The target was the dinitrogenase iron-molybdenum cofactor biosynthesis protein from Ruminococcus.

Target sequence: MIYKIAFASSDGENINEHFGAAKKFYIAEIDTEKDDYDIGGHVDVKPSCNGGQHEVSGFAAALDALGDVSAVVAQRAGPGAKKYIEEQGIRVYQIPLSIEQALCLLMEEKQWEVDKWRSHTKN

Starting nanobody, numbered sequentially along the chain: QVQLQESGGGLVQPGGSLRLSCAASGFSLRGLAMSWVRQAPGEGREWVSYINIFTGATYYADSVKGRFTIARDNVKNTLYLLMDSLKSDDTAVYYCARSTNLNELEFYLEDFDVWGQGTQVTVSS

Co-folded model of the target and the binder:
């Protein structure tokens, strides 16, 4: 199974952006059977906090640009954004570390197994 | 199976001490953050203490500073809350919970993705 994660990052190295302010997300793919990962390119998005207010249409546009991701990782995410994203079945993590450190944490936890368990309890 | 299980609650007199335990199974305490949260009768849930597992930094609500200590044992995969100088206002169900937010200054209850069932602490003369 492929577990896809979008990282809010301006530099491709550090998770240094608030979800609503991020202009780039780097996409990693975890092969949960081989227990390895690959970091591909990035996706450019329009910031969803334009005008200082987080609109639902802006969150939806950002998620559409990210495609079929299982999780979003940002330095921070506002409660409205987090609620909207998680209602779409996408997990939100707020991790102020490097992308590589965050991947190590999430893979060590086998976070896709926790996310699967939580998906059943939300239904 | 992902689970948190609290133990160590009970009845104690004011000024007494308790040690709560929270055993984690199905995941490791090494990679994310953990909290203790309490709920007094008829009230909402109140955050008590937080540990960032990655940095080791600990934080406490003002109401428990100097009296409570959060600690962990990664070998036993267990989180602890050492409670000293207990007061009647500490009477509550105590939950341990895992957070997906590793920022140290903001603690929202919706950031906790795994919760235990709770253990009752009653402080009564």
């Amino acid at each position: 199974m492929i577990y896809k994660i979008a990282f809010a990052s301006s530099d491709g190295e550090n998770i240094n952006e608030h979800f609503g302010a991020a202009k780039k997300f780097y996409i990693a793919e975890i092969d949960t059977e081989k227990d390895d990962y690959d970091i591909g390119g990035h996706v450019d998005v329009k910031p969803s906090c334009n005008g200082g207010q987080h609109e639902v249409s802006g969150f939806a546009a950002a998620l559409d640009a990210l495609g079929d991701v299982s999780a979003v990782v940002a330095q921070r995410a506002g409660p409205g954004a987090k609620k909207y994203i998680e209602e779409q079945g996408i997990r939100v993590y707020q991790i102020p570390l490097s992308i590589e450190q965050a991947l190590c944490l999430l893979m060590e936890e086998k976070q896709w197994e926790v996310d699967k368990w939580r998906s059943h309890t939300k239904n | 199976q992902v689970q948190l299980q609290e133990s160590g609650g009970g009845l104690v007199q004011p000024g007494g001490s308790l040690r709560l335990s929270c055993a984690a199974s199905g995941f490791s305490l090494r990679g994310l953050a953990m909290s203790w949260v309490r709920q007094a009768p008829g009230e909402g849930r109140e955050w008590v203490s937080y540990i960032n597992i990655f940095t080791g930094a600990t934080y406490y609500a003002d109401s428990v500073k100097g009296r409570f200590t959060i600690a962990r044992d990664n070998v036993k995969n267990t989180l602890y809350l050492l409670m000293d100088s207990l007061k009647s206002d500490d009477t509550a169900v105590y939950y341990c919970a895992r957070s997906t937010n590793l920022n140290e200054l903001e603690f929202y209850l919706e950031d906790f993705d795994v919760w235990g069932q709770g253990t009752q602490v009653t402080v009564s003369s």

All structures and outcomes described here were computational predictions, and none was measured in the laboratory.

The substitution L105D, in the binder's CDR3, left predicted affinity about the same. The leucine had no stable contact with the target, whereas the aspartate formed a salt bridge with target R76. The new charge pair brought no evident net gain, and the starting design remained the running best.

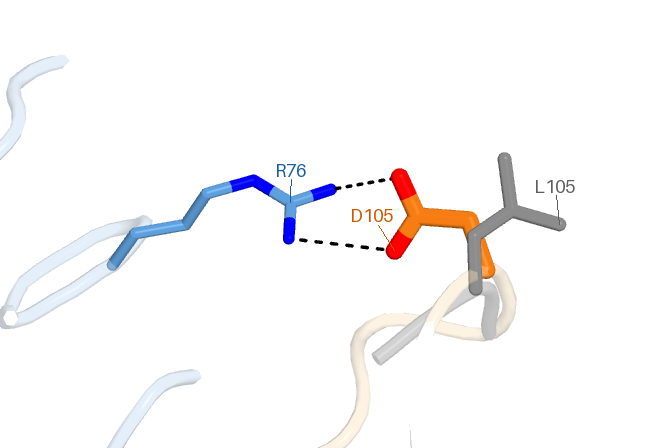
Binder substitution L105D beside target R76, with the old side chain in gray, the new one in orange and the target in blue. Each close-up shows one of several predicted models, with close polar atoms joined by dashes; the text counts only contacts that most of the models share.

G31A/L102A/N103L gave a far poorer predicted binder, which could not be placed reliably on the target. In the running best, the backbone of G31 in CDR1 hydrogen-bonded to target E109. In CDR3, L102 paired its backbone with that of target Q94 and rested against I95, while N103 hydrogen-bonded to the backbone of target Q75 and lay against R76 and P96. This design did not separate the effects of the three substitutions.

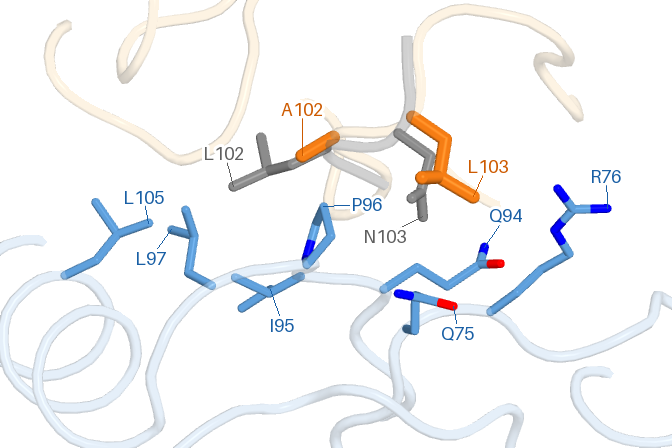
N103L and L102A with target Q75, R76, Q94, I95, P96, L97 and L105.

With L102H alone, predicted affinity was far lower, and no dependable binding mode emerged. The leucine had covered I95 on a target β-strand, a nonpolar surface that probably suited a polar imidazole ring poorly.

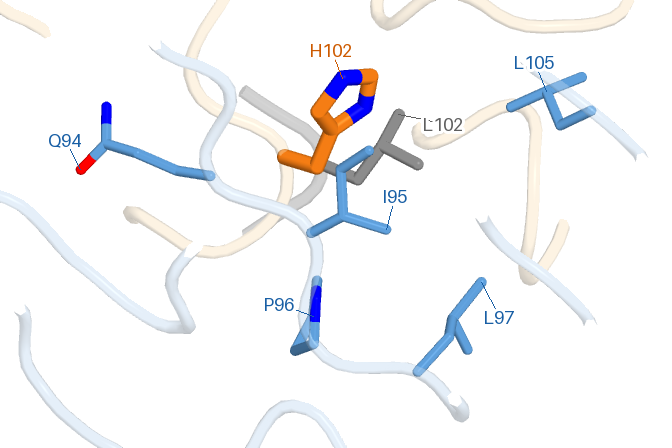
L102H with target Q94, I95, P96, L97 and L105.

The CDR3 design R98H/N103Q/F112Y had lower predicted affinity, and its position on the target was uncertain. Binder R98 had formed a salt bridge with target E109 and a hydrogen bond with Q111, which a shorter, mostly neutral histidine might not maintain. Glutamine lengthened the side chain that had bonded to target Q75, and binder F112 had no consistent target contact. No single substitution could be held responsible.

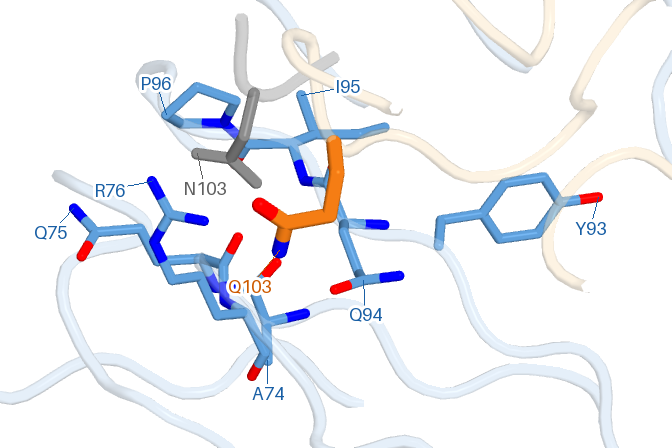
N103Q, overlaid on the running best's pose, with target A74 to R76 and Y93 to P96.

R98G made the nanobody a far poorer predicted binder, with no well-defined complex. Glycine removed the side chain that had reached target E109 and Q111, and it may also have loosened the base of CDR3.

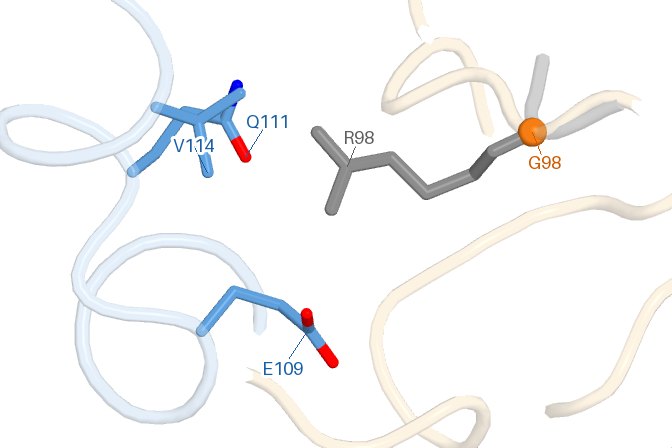
R98G, overlaid on the running best's pose, with target E109, Q111 and V114.

N101H, also in CDR3, resulted in much lower predicted affinity. The asparagine had sat against target Q94, between binder T100 and L102, which both made backbone hydrogen bonds to that residue. The ring may have fitted this closely paired segment badly, although the modelled complex was too uncertain to show how.

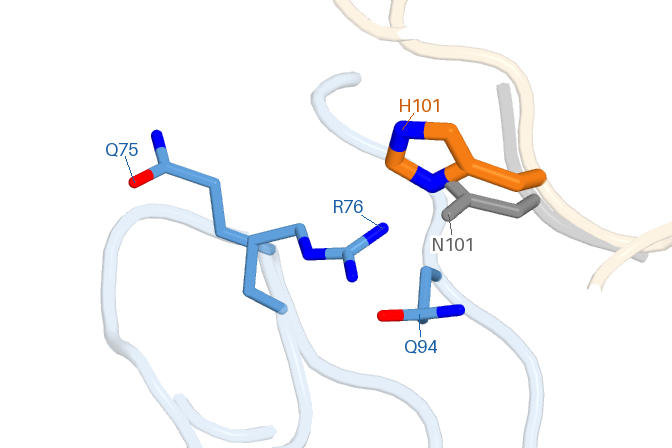
N101H with target Q75, R76 and Q94.

S28R/D111R/F112R was a far poorer predicted binder and lacked a reliable placement. The backbone of S28 in CDR1 had hydrogen-bonded to target E109, and D111 in CDR3 had made a salt bridge with target K82 and a hydrogen bond with Q94. Charge reversal beside that lysine was a plausible cause, but its effect could not be separated from those of the other two arginines.

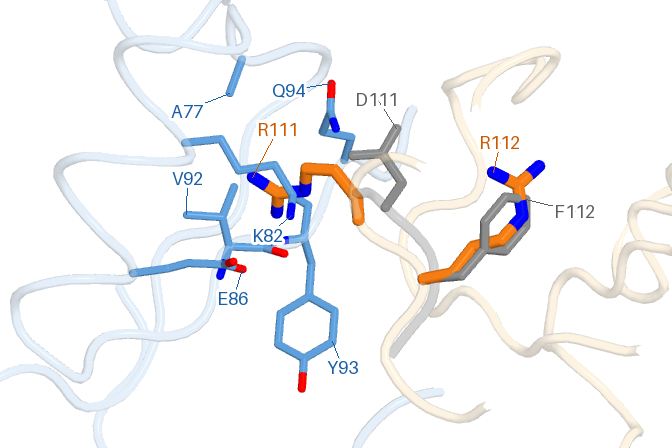
D111R and F112R, overlaid on the running best's pose, with target A77, K82, E86 and V92 to Q94.

For G31A/F54Y/L105D, predicted affinity was higher. Binder A31 lay against target E109, where glycine had made a backbone hydrogen bond. In CDR2, Y54 kept the phenylalanine's contacts with target L97 and L105 and added a hydrogen bond to Q101. Binder D105 again paired with target R76, while binder D113 came near the similarly charged target D115. Because L105D alone had made little difference, the gain probably involved one or both of the other substitutions. All three were carried forward in the new running best.

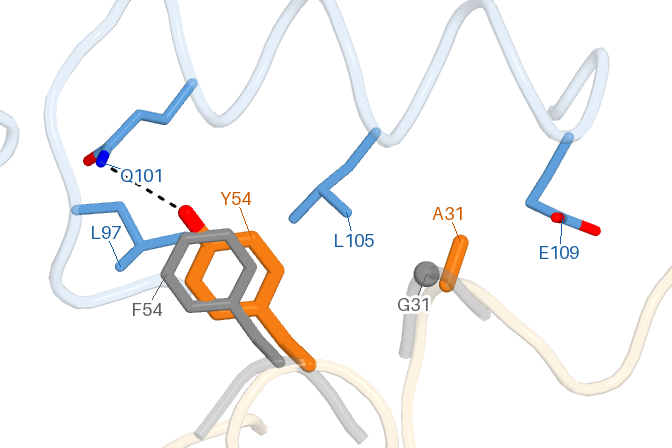
F54Y and G31A with target L97, Q101, L105 and E109.

D105E produced a better predicted binder and became the running best. The aspartate's salt bridge with target R76 disappeared, and the longer glutamate had no persistent partner in this design. Elsewhere, binder R98 exchanged its hydrogen bond to target Q111 for a salt bridge with D115, also approaching the positive target R91. Binder V2 and S28 lost contacts with target W117 and E109, respectively. These mixed changes did not clearly explain the improvement.

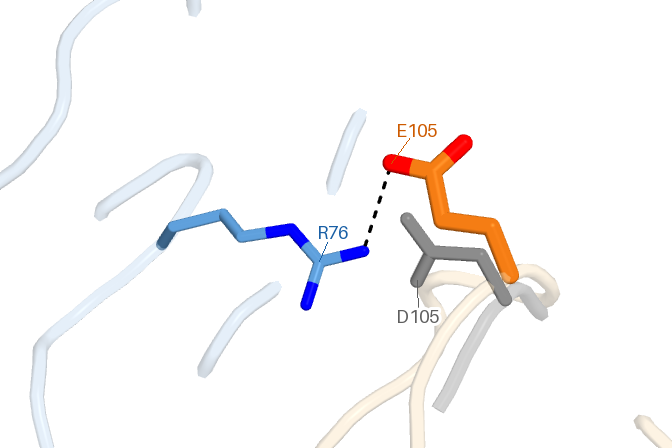
D105E with target R76.

With Y54A, predicted affinity was lower. Alanine still touched target L105 but no longer reached L97, suggesting that an aromatic ring was useful for spanning both leucines. Binder R98 regained its hydrogen bond to target Q111, which did not make up the difference.

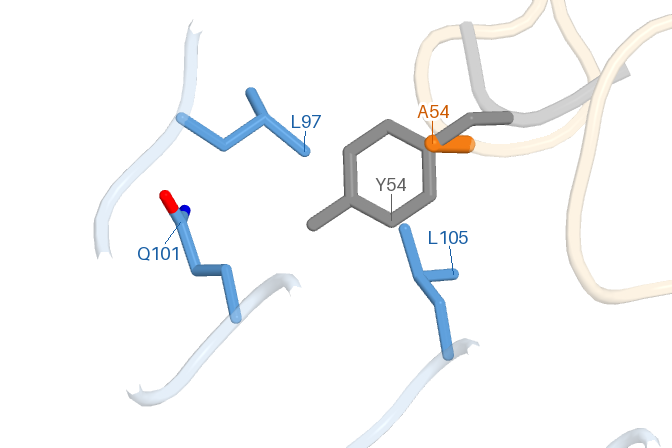
Y54A with target L97, Q101 and L105.

L102F yielded a far poorer predicted binder. Like leucine, phenylalanine paired through its backbone with target Q94 and lay against I95, so the contacts did not account for the loss. Taken with L102H, the result suggested that the site accommodated a branched aliphatic side chain better than a flat ring.

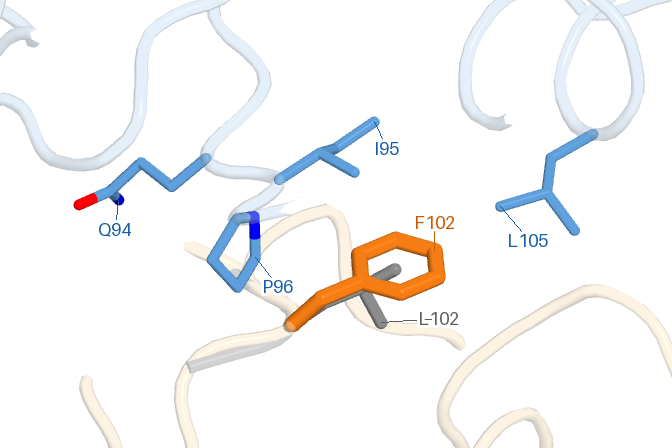
L102F with target Q94, I95, P96 and L105.

After N101T, predicted affinity was far lower, and the binding mode became uncertain. Threonine is small and polar like the asparagine that had lain against target Q94, but it branches next to the backbone. Since histidine had also fared badly, the position appeared to depend on asparagine's particular shape or backbone preferences.

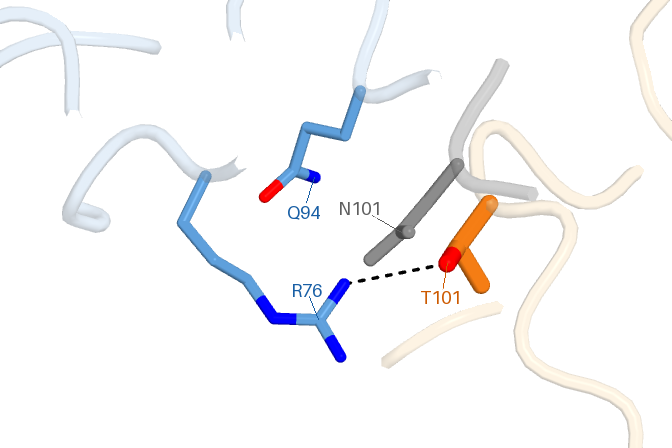
N101T with target R76 and Q94.

The CDR2 substitution I53G gave higher predicted affinity and was carried forward into the running best. Neither isoleucine nor glycine made lasting contact with the target, so direct interactions offered no explanation. Glycine may have let the loop settle more easily around the neighboring binder residue Y54.

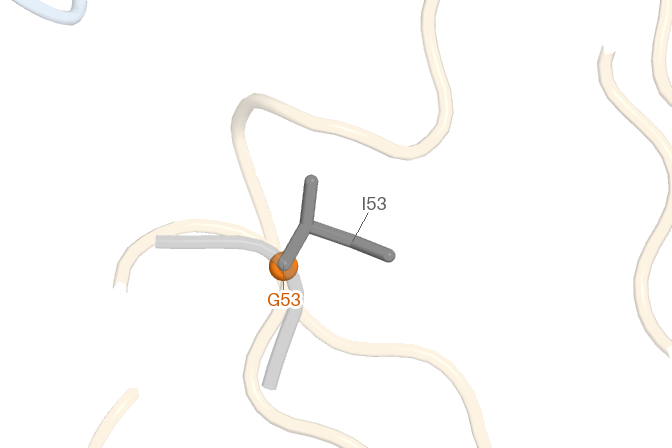
I53G, with no target residue close enough to be drawn.

E106Y, in CDR3, led to much lower predicted affinity. The glutamate had only grazed target R76, whereas tyrosine lay against it and hydrogen-bonded to target Q94. At the same time, binder N103 lost its own contact with R76. The ring may therefore have made its new contacts by disturbing a more favorable arrangement, and it also removed a negative charge near the arginine.

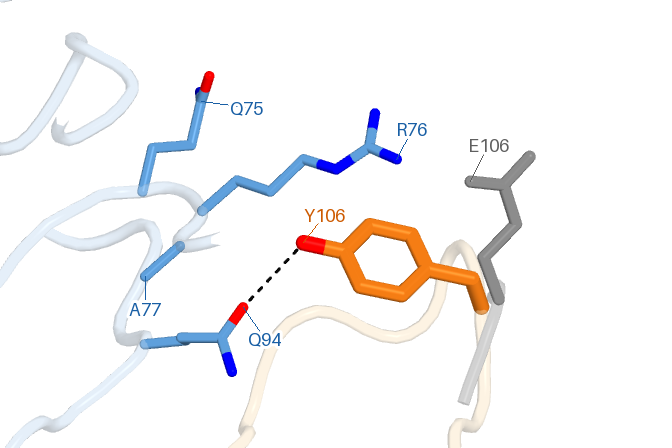
E106Y with target Q75, R76, A77 and Q94.

The design carrying L102A was a far poorer predicted binder. Alanine preserved the backbone pairing with target Q94 but lost the contact with I95, and the nanobody shifted on the target. Binder L32 gained contacts with target I95 and E109, and binder Y54 hydrogen-bonded to target Q101. Meanwhile, binder R98 left target D115 and R91, and binder Y108 left target P79. Backbone pairing thus seemed insufficient without the leucine side chain to hold the loop in place.

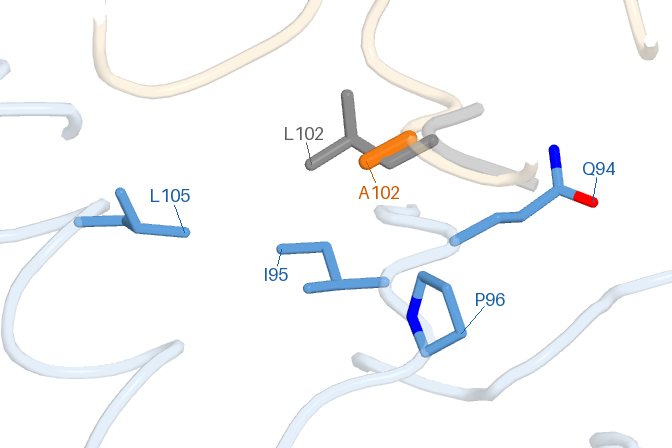
L102A with target Q94, I95, P96 and L105.

For Y54Q, predicted affinity was far lower. Like alanine, glutamine kept contact with target L105 and lost L97, consistent with a need for a broad nonpolar face there. Binder R98 moved from target D115 and R91 back to Q111, and binder S28 and D113 gained backbone hydrogen bonds to target E109 and R118, respectively, without offsetting the loss.

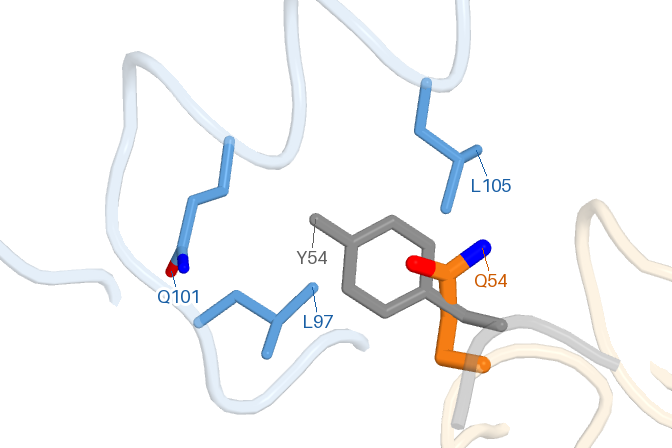
Y54Q with target L97, Q101 and L105.

Y54D/T100L/N101L gave a much poorer predicted binder, for which no trustworthy complex was obtained. Binder T100 had hydrogen-bonded to the backbones of target V92 and Q94 and rested on Y93, and leucine lacks its hydroxyl group. The design also replaced the asparagine beside target Q94 and put a charge where the ring had covered target L97 and L105. Any of the three substitutions could have contributed.

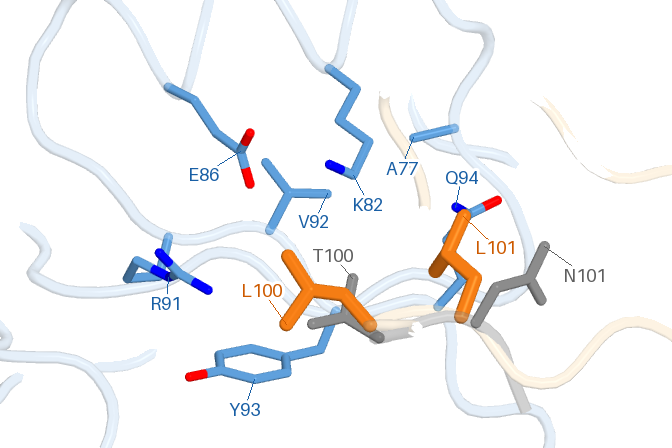
T100L and N101L, overlaid on the running best's pose, with target A77, K82, E86 and R91 to Q94.

E110D, in CDR3, left predicted affinity essentially unchanged and was not carried forward. The glutamate had lain against target P79 and made a backbone hydrogen bond to K82, whereas the shorter aspartate only brushed both. Binder E106 gained a backbone hydrogen bond to target R76. Either that bond compensated, or the weakened contacts had contributed little.

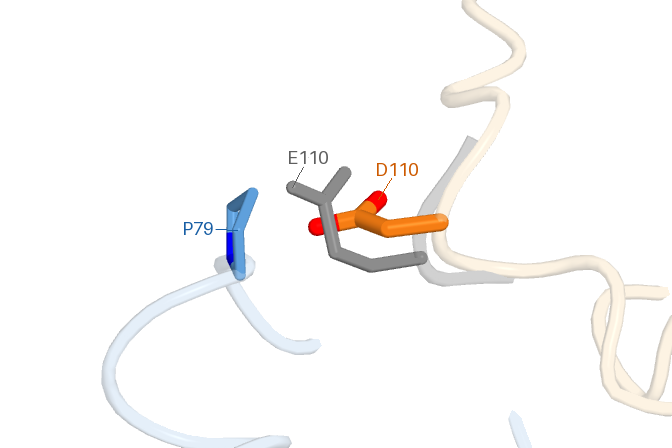
E110D with target P79.

The best design overall was the one obtained with I53G. It differed from the starting nanobody by G31A/I53G/F54Y/L105E and had far higher predicted affinity, although its interface was modelled with only moderate confidence.

Final sequence: QVQLQESGGGLVQPGGSLRLSCAASGFSLRALAMSWVRQAPGEGREWVSYINGYTGATYYADSVKGRFTIARDNVKNTLYLLMDSLKSDDTAVYYCARSTNLNEEEFYLEDFDVWGQGTQVTVSS

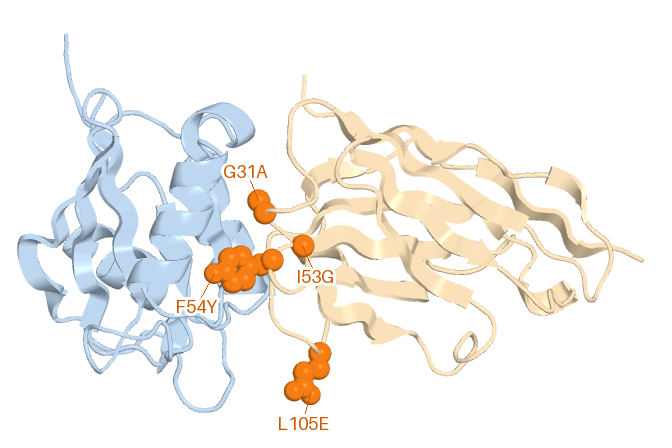
The whole final complex, with the target in pale blue, the binder in pale orange and the side chains that differ from the start as orange spheres.

Taken together, the predictions favored a binder whose CDR3 paired with the target strand around Q94 through T100, N101 and L102. The clearest preferences were for asparagine at binder position 101, over histidine or threonine, and for leucine at 102 against target I95, over alanine, histidine or phenylalanine. Binder T100 and N103 offered short polar side chains to the target backbone, although each was only replaced alongside other residues. Around this core, the predictions favored arginine at binder position 98, within reach of target E109 or D115, and an aromatic ring at 54 across target L97 and L105. Glycine at binder position 53 and glutamate at 105 helped for reasons that remained unclear, though the latter made a backbone hydrogen bond to target R76 in the final complex. Alanine at 31 was never tested alone, and position 110 accepted either acidic residue.

The changes to avoid in the binder were removal of the R98 side chain, loss of the ring at 54, altered size or shape at 101 and 102, tyrosine at 106 and, less certainly, a positive charge at 111 facing target K82. Added salt bridges or hydrogen bonds did not reliably raise predicted affinity, and they did not make up for lost nonpolar contact with target I95 or L97.